The target is an SCP2 domain-containing protein from Chloroflexota.

Target sequence: MPTFETAEDMQDVLRAMAELIQADAALLQASKGKNLTISYEFPDLDVFFYTNFLDGSVEAGLDEWEDADIQLTMDSDIFDGMFTGRVNAAKAAMKGELAFSGNVASAMRLQGLMDDFKRLYLQAKG

Starting nanobody, numbered sequentially along the chain: DVQLQASGGGSVQAGGSLRLSCVASQNIDDKWPVGWYRQVPGSQRERVALILGGKTYYAGSVEGRFTISRDNAKNSIYLQMNNLKPEDSAVYYCRATYLYEYWGQGTQVTVSS

A model of the two together, with the target as the first chain:
């Protein structure tokens, strides 16, 4: 069984996650002095997601975000695995399950945020 | 550094077929997500087909008509385009990613009605 049966199922979770991300005190603190834009595409469901850190503000949503510093493409099941801790991101990339566009410095900044993202994703799932 | 060389474009009448090829300068294997994208002047580049994690994905406008494939022994990526329509006219770009993304230079496809 796939983690998400429909695009709407995934979008409901991502909307909740976006609200939590934008209100999270730890992420707001981490956004200070950072300019990092991250976009996600889930081609199995045609769903989009973004999280942007813009020096003291954090914005997230379901729109397609053009020209992000990091652009990620993966199956929705891979995203769920990464953000629940079931799937290691580096191993997924090495297996070709994750398409990454960005530079090493941006990737390391994203890795530094992953614990907060995982925490908030689990909250969004309920 | 990987270089991608795209070829196989051309002019065909509606209903015709073309096969695009993209050759990489180094070994690319199943661990490299690969895809074909297209762009008409004044528009954003659109994903047409993708191999990711052993699965294939197609834009709805081309599903059933286009087939992406790869031949790792030849470091090549292909797009078989059947039943071509005028709206398929675009520059087609191949893409391969691992730690970095690499793009081909593009090959023009023109479909006349």
């Amino acid at each position: 069984m796939p983690t998400f049966e429909t695009a709407e199922d995934m979008q409901d979770v991502l909307r909740a996650m976006a609200e939590l991300i934008q209100a999270d005190a730890a992420l707001l603190q981490a956004s200070k002095g950072k300019n990092l834009t991250i976009s996600y595409e889930f081609p199995d469901l045609d769903v989009f997601f973004y999280t942007n850190f813009l020096d003291g503000s954090v914005e997230a949503g379901l729109d397609e975000w053009e020209d992000a510093d990091i652009q990620l493409t993966m199956d929705s099941d891979i995203f769920d695995g990464m953000f629940t801790g079931r799937v290691n991101a580096a191993k997924a990339a090495m297996k070709g399950e994750l398409a990454f566009s960005g530079n090493v410095a941006s990737a390391m900044r994203l890795q530094g945020l992953m614990d907060d993202f995982k925490r908030l994703y689990l909250q969004a799932k309920g | 550094d990987v270089q991608l060389q795209a070829s196989g474009g051309g002019s065909v009448q509606a209903g015709g077929s073309l096969r695009l090829s993209c050759v990489a300068s180094q070994n690319i294997d199943d661990k490299w997500p690969v895809g074909w994208y297209r762009q008409v002047p004044g528009s954003q580049r659109e994903r047409v087909a993708l191999i990711l994690g052993g699965k294939t994905y197609y834009a709805g406008s081309v599903e059933g008509r286009f087939t992406i494939s790869r031949d790792n022994a030849k470091n090549s990526i292909y797009l078989q385009m059947n039943n071509l329509k005028p709206e398929d006219s675009a520059v087609y770009y191949c893409r391969a990613t691992y730690l970095y993304e690499y793009w081909g230079q593009g090959t023009q496809v023109t479909v006349s009605s």

All structures and effects on binding described here come from computation, not laboratory tests.

## Candidate 1

Substituting binder tyrosine 100 to glutamine, in CDR3, gives a predicted binding advantage over the starting design and sets the new baseline. Tyr100 only grazes target Val104, and Gln100 only grazes target Phe100. Elsewhere, binder Thr97 gains contact with target Ala99, while binder Lys31 loses contact with target Lys95. The aromatic ring appears dispensable, but these shifts do not clearly explain the gain.

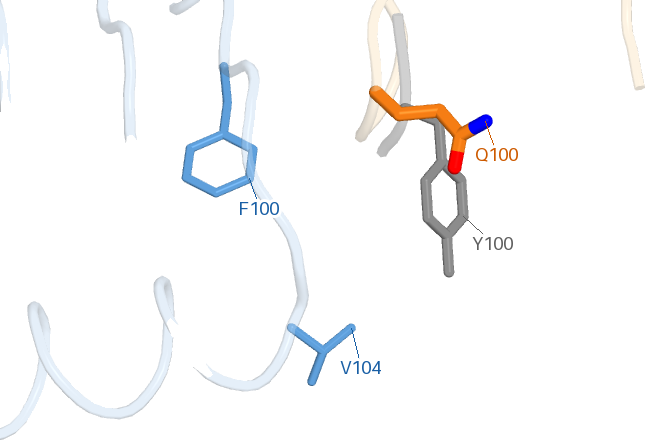
Tyrosine 100 to glutamine near target Phe100 and Val104, with the old side chain gray, the new one orange and target residues blue. Dashes in these pictures mark polar contacts in a single prediction; the description keeps to bonds found in a majority of the models.

## Candidate 2

With lysine 31 to tyrosine in CDR1 and tyrosine 57 to phenylalanine in CDR2, the variant is predicted to bind more weakly than the baseline, which stays. Binder Lys31 lightly touches target Ala93 through Gly96. Binder Tyr57 rests against target Pro43 and Asp44 and hydrogen-bonds to Asp75. The variant cannot be placed reliably. Phenylalanine lacks the hydroxyl for that bond, but either substitution could be responsible.

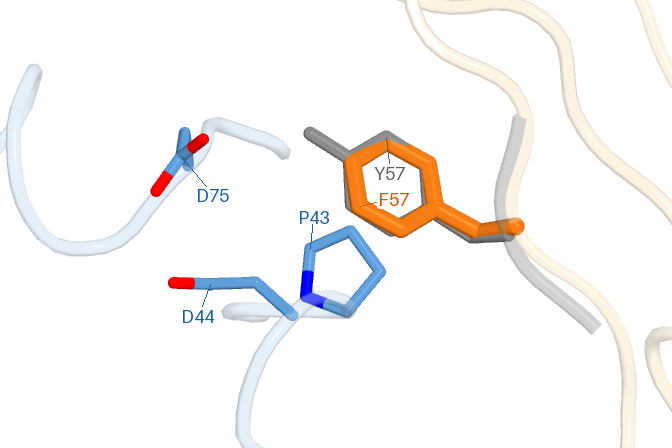
Tyrosine 57 to phenylalanine, with target Pro43, Asp44 and Asp75.

## Candidate 3

Leucine 52 to arginine, in CDR2, appears strongly unfavorable to modelled binding and is dropped. Binder Leu52 nestles against target Thr73, Met74, Glu97 and Leu98, whereas the arginine variant has no dependable binding position. A long, charged side chain probably fits poorly where a compact hydrophobic one sits.

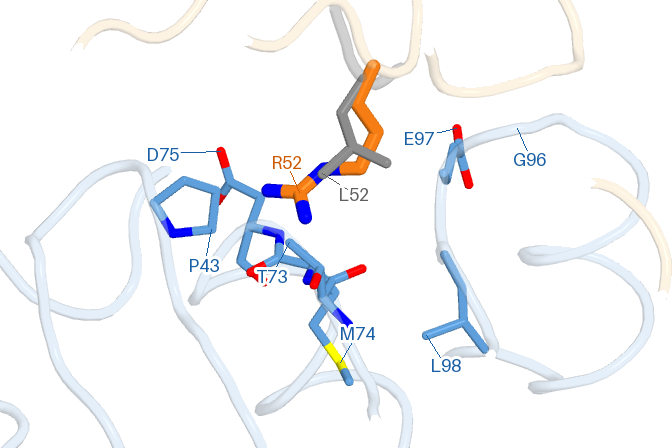
Leucine 52 to arginine, overlaid on the earlier pose, near target Thr73, Met74, Glu97 and Leu98.

## Candidate 4

The variant combining tyrosine 57 to methionine with arginine 95 to asparagine is expected to bind far less tightly, so the baseline stands. Its placement is uncertain. Methionine lacks the ring and hydroxyl that binder Tyr57 presents to target Pro43, Asp44 and Asp75. Binder Arg95, in CDR3, only brushes target Ser101, although its replacement may also matter.

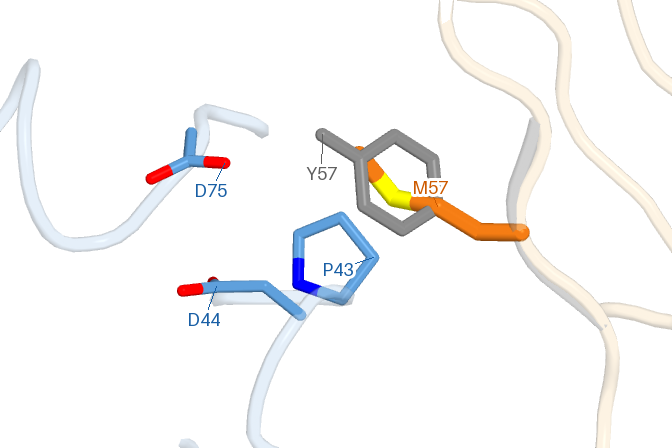
Tyrosine 57 to methionine, overlaid on the earlier pose, with target Pro43, Asp44 and Asp75.

## Candidate 5

For predicted binding, leucine 52 to isoleucine with tyrosine 57 to leucine is very harmful, and neither is kept. No reliable complex emerges. Isoleucine remains hydrophobic but branches closer to the backbone, which may disturb the fit against target Thr73. Leucine at binder position 57 cannot hydrogen-bond to target Asp75.

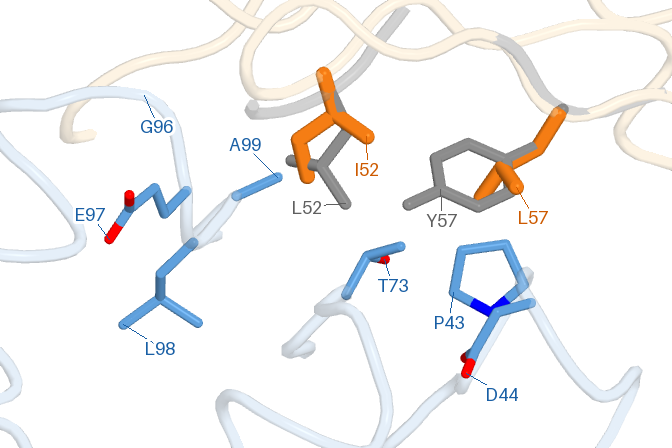
Leucine 52 to isoleucine and tyrosine 57 to leucine, overlaid on the earlier pose, near target Pro43, Asp44 and Thr73.

## Candidate 6

Proline 33 to leucine in CDR1, together with glutamate 101 to leucine in CDR3, is expected to strengthen binding, and both enter the baseline. Binder Pro33 contacts target Gly96 and Ala99, while Leu33 reaches Thr73 and Ala99. Binder Leu101 gives up glutamate's hydrogen bond to target Ser101 and only skims Gln71 and Ser101.

Elsewhere, binder Leu99 gains backbone hydrogen bonds with target Phe100 and Gly102, and binder Tyr57 settles against target Asp75. Contacts of binder Gln44 with target Glu66 and binder Leu52 with target Met74 disappear. The new backbone pairing may outweigh these losses, though neither substitution can be credited alone.

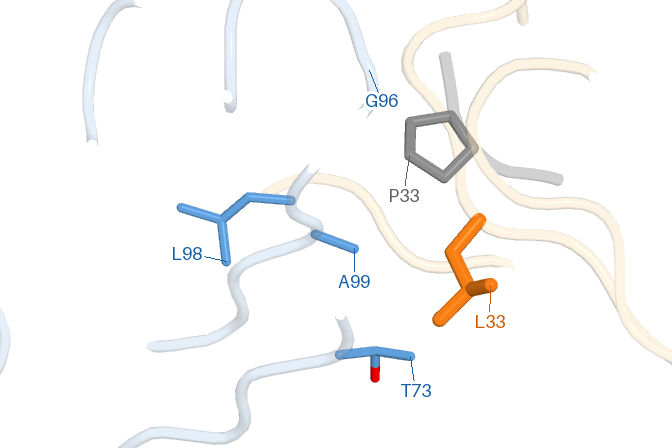
Proline 33 to leucine, with target Thr73, Gly96, Leu98 and Ala99.

## Candidate 7

Glycine 53 to phenylalanine plus tyrosine 57 to methionine leaves a large predicted advantage with the baseline, which is retained. Binder Gly53, in CDR2, forms a backbone hydrogen bond with target Gly96, a close approach that a bulky ring may obstruct. Methionine again removes the hydroxyl that bonds to target Asp75. The variant's position is unresolved.

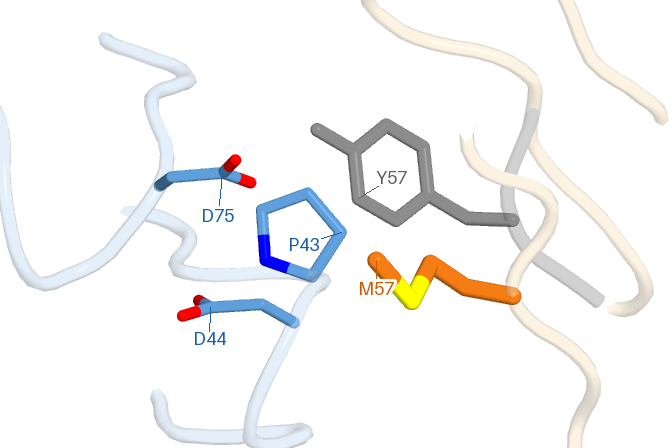
Tyrosine 57 to methionine beside target Pro43, Asp44 and Asp75.

## Candidate 8

With leucine 52 to phenylalanine and leucine 101 to phenylalanine, the variant is probably a much weaker binder in the model and is discarded. It finds no convincing placement. A ring may be too large where binder Leu52 meets target Thr73, but the change at the lightly contacting binder position 101 could also contribute.

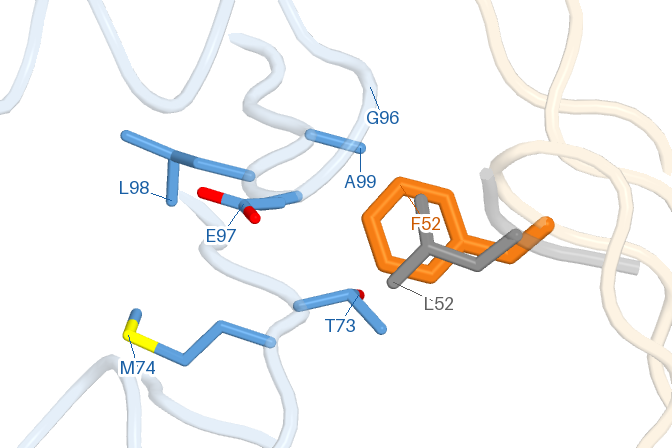
Leucine 52 to phenylalanine, with target Thr73, Met74 and Gly96 through Ala99.

## Candidate 9

Lysine 55 to histidine with leucine 99 to asparagine seems highly unfavorable to predicted binding, leaving the baseline unchanged. Binder Lys55, in CDR2, forms a salt bridge with target Asp75, whereas the shorter, mostly neutral histidine makes no persistent contact. Binder Asn99 keeps the backbone bond to target Gly102 but loses that to Phe100. Both losses plausibly count, despite a new contact between binder Arg47 and target Glu41.

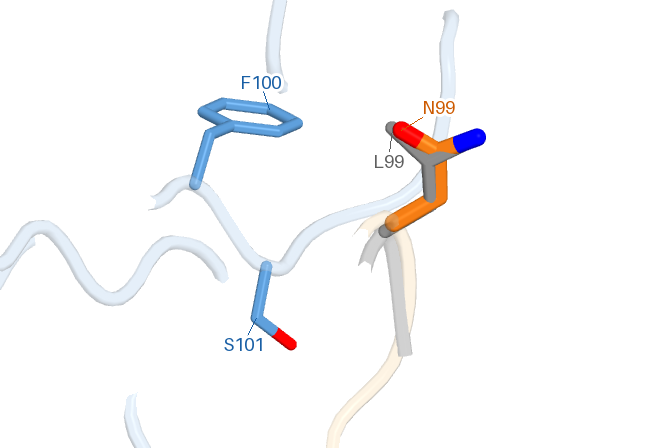
Leucine 99 to asparagine, with target Phe100 and Ser101.

## Candidate 10

The variant carrying lysine 31 to glutamine and leucine 99 to glycine is expected to bind more tightly and becomes the baseline. Binder Gln31 lightly touches target Ala93 as well as Met94, which lysine already grazes. Binder Gly99 preserves the backbone bonds to target Phe100 and Gly102, so these need no side chain. The contacts leave the gain unexplained.

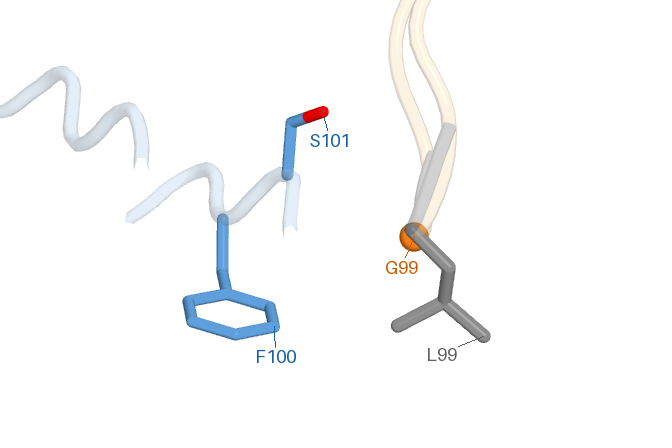
Leucine 99 to glycine, with target Phe100 and Ser101.

## Candidate 11

Tyrosine 57 to glutamate with leucine 101 to phenylalanine is very damaging to computed binding, and the pair is rejected. The complex is poorly defined. Glutamate replaces the binder's ring with a negative charge near target Asp44 and Asp75, making repulsion plausible. The effect of binder Phe101 cannot be separated out.

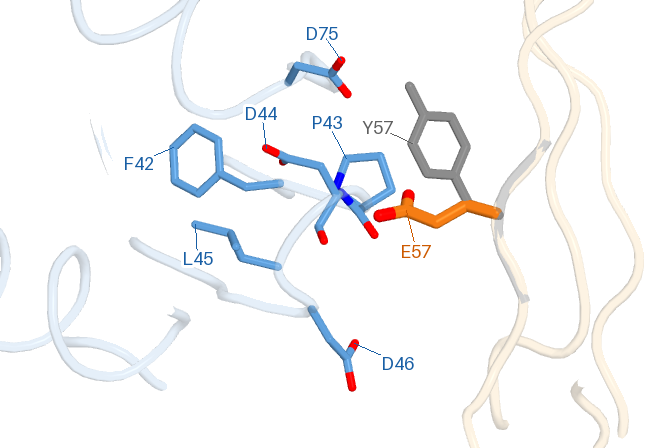
Tyrosine 57 to glutamate, overlaid on the earlier pose, near target Pro43, Asp44, Asp46 and Asp75.

## Candidate 12

Threonine 97 to leucine with glycine 99 to tyrosine, both in CDR3, is predicted to weaken binding and is not adopted. Binder Leu97 adds contact with target Ala99 to the existing one with Ser101. Binder Tyr99 retains the backbone bonds and also leans on target Phe100. These added contacts do not account for the decline.

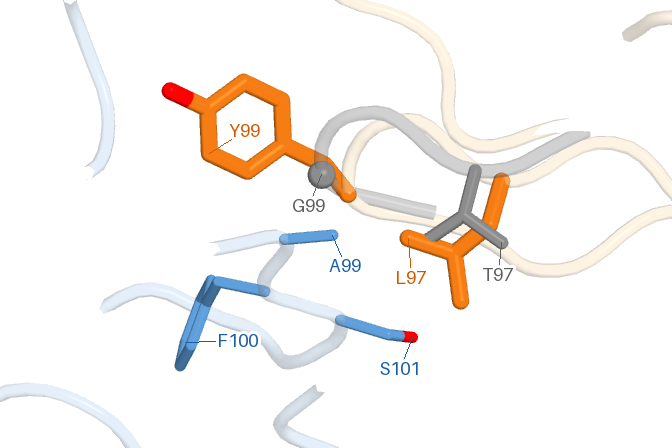
Threonine 97 to leucine and glycine 99 to tyrosine, with target Ala99, Phe100 and Ser101.

## Candidate 13

Against lysine 55 to proline plus glutamine 100 to leucine, the baseline holds a large predicted advantage and remains. Binder Pro55 loses the salt bridge to target Asp75 and has no lasting contact. Binder Leu100 brushes target Ser101 just as glutamine does. The missing charge pair is the likelier cause, and proline may also distort CDR2.

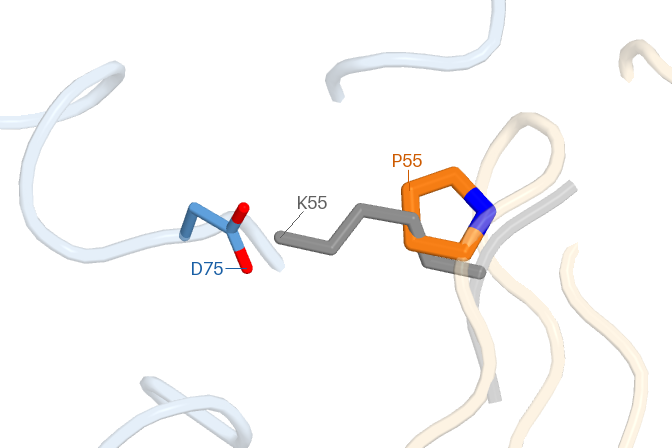
Lysine 55 to proline, with target Asp75.

## Candidate 14

With glycine 53 to alanine and lysine 55 to asparagine, the variant is the weaker predicted binder and is set aside. Binder Ala53 touches target Glu97 but lacks the backbone bond to Gly96. Binder Asn55 only grazes target Asp75, and binder Tyr57 loses its close packing there. The new methyl contact apparently cannot offset the lost polar interactions.

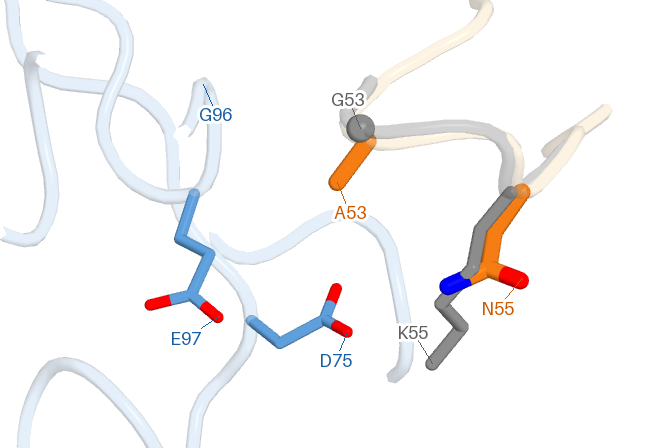
Glycine 53 to alanine and lysine 55 to asparagine, with target Asp75, Gly96 and Glu97.

## Candidate 15

Threonine 97 to valine appears favorable to modelled binding and joins the baseline. Binder Thr97 rests against target Ser101, while Val97 only lightly touches Phe100 and Ser101. Exchanging a hydroxyl for a methyl at similar size may ease burial beside the target's strand, though the contacts show no clear gain.

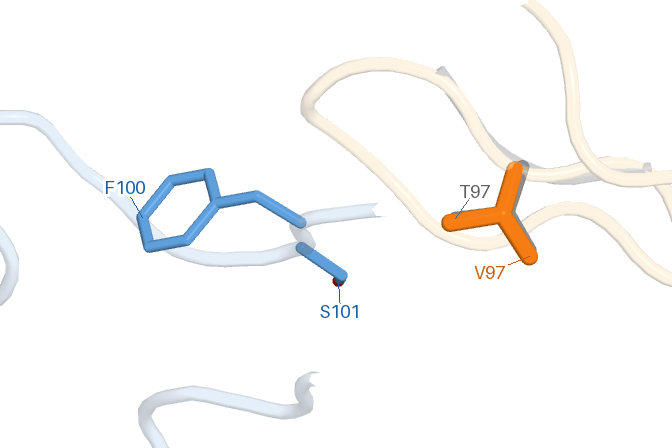
Threonine 97 to valine, with target Phe100 and Ser101.

## Candidate 16

The tyrosine 57 to leucine variant is expected to bind far less tightly than the baseline, which is kept. This substitution alone leaves the binder without a reliable placement. Hydrophobicity seems insufficient to replace a ring against target Pro43 and Asp44 and a hydroxyl bonded to Asp75.

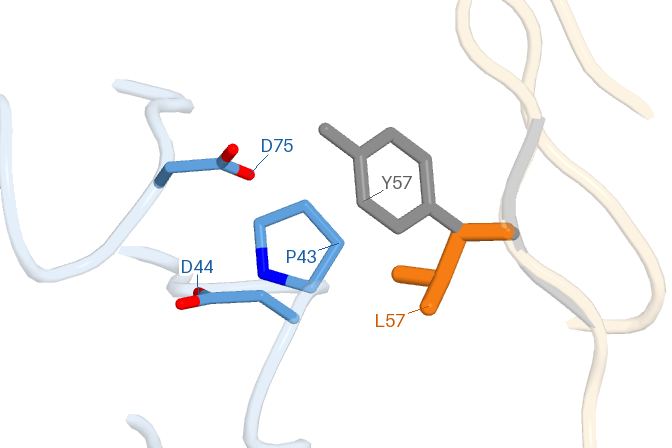
Tyrosine 57 to leucine, overlaid on the earlier pose, with target Pro43, Asp44 and Asp75.

## Candidate 17

For predicted binding, leucine 33 to threonine with leucine 52 to threonine is severely harmful, and neither is retained. Binder Leu33 contacts target Thr73 and Ala99, and binder Leu52 contacts target Thr73, Met74 and Glu97. The variant has no trustworthy pose, possibly because the shorter, more polar threonines leave this shared patch underfilled.

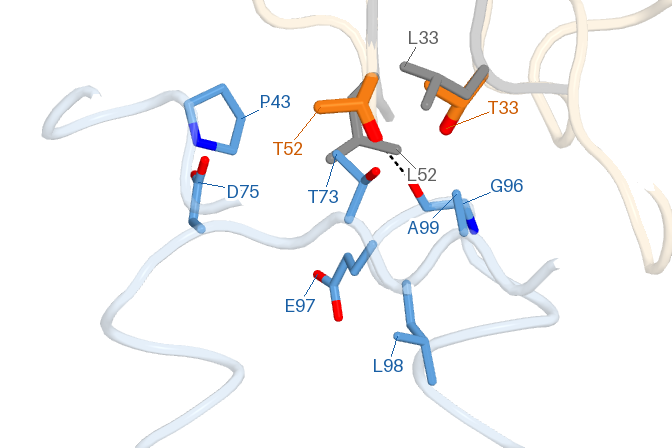
Leucine 33 to threonine and leucine 52 to threonine, with target Thr73, Glu97 and Ala99.

## Resulting design

Candidate 15 is the best overall, with a confidently modelled interface and far better predicted binding than the start. It carries Gln31, Leu33, Val97, Gly99, Gln100 and Leu101.

Final sequence: DVQLQASGGGSVQAGGSLRLSCVASQNIDDQWLVGWYRQVPGSQRERVALILGGKTYYAGSVEGRFTISRDNAKNSIYLQMNNLKPEDSAVYYCRAVYGQLYWGQGTQVTVSS

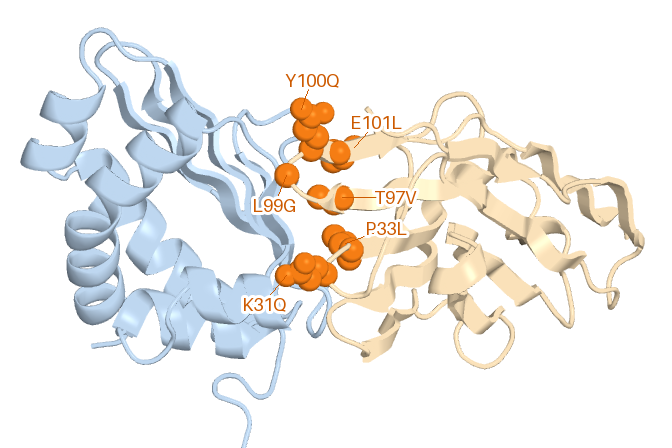
The final complex, with the target pale blue, the binder pale orange and side chains differing from the start as orange spheres.

The predictions favor a CDR2 with tyrosine at 57 against target Pro43, Asp44 and Asp75, lysine at 55 pairing with Asp75, and glycine at 53 bonding through its backbone to Gly96. They favor leucines at binder positions 33 and 52 around target Thr73. In the final model, binder Gln31 also hydrogen-bonds to the backbone of target Met94. Binder Leu50 meets target Pro43, and framework Arg47 forms salt bridges with target Glu41 and Asp46, though neither residue is varied.

In CDR3, the predictions favor backbone pairing from binder position 99 to target Phe100 and Gly102, for which glycine suffices, alongside valine at 97 and glutamine at 100. They disfavor replacing binder Tyr57 or placing arginine at 52. More tentatively, because the substitutions come in pairs, they disfavor other replacements at 52, a side chain at 53, loss of the charge at 55, and aromatic bulk at 99 or 101.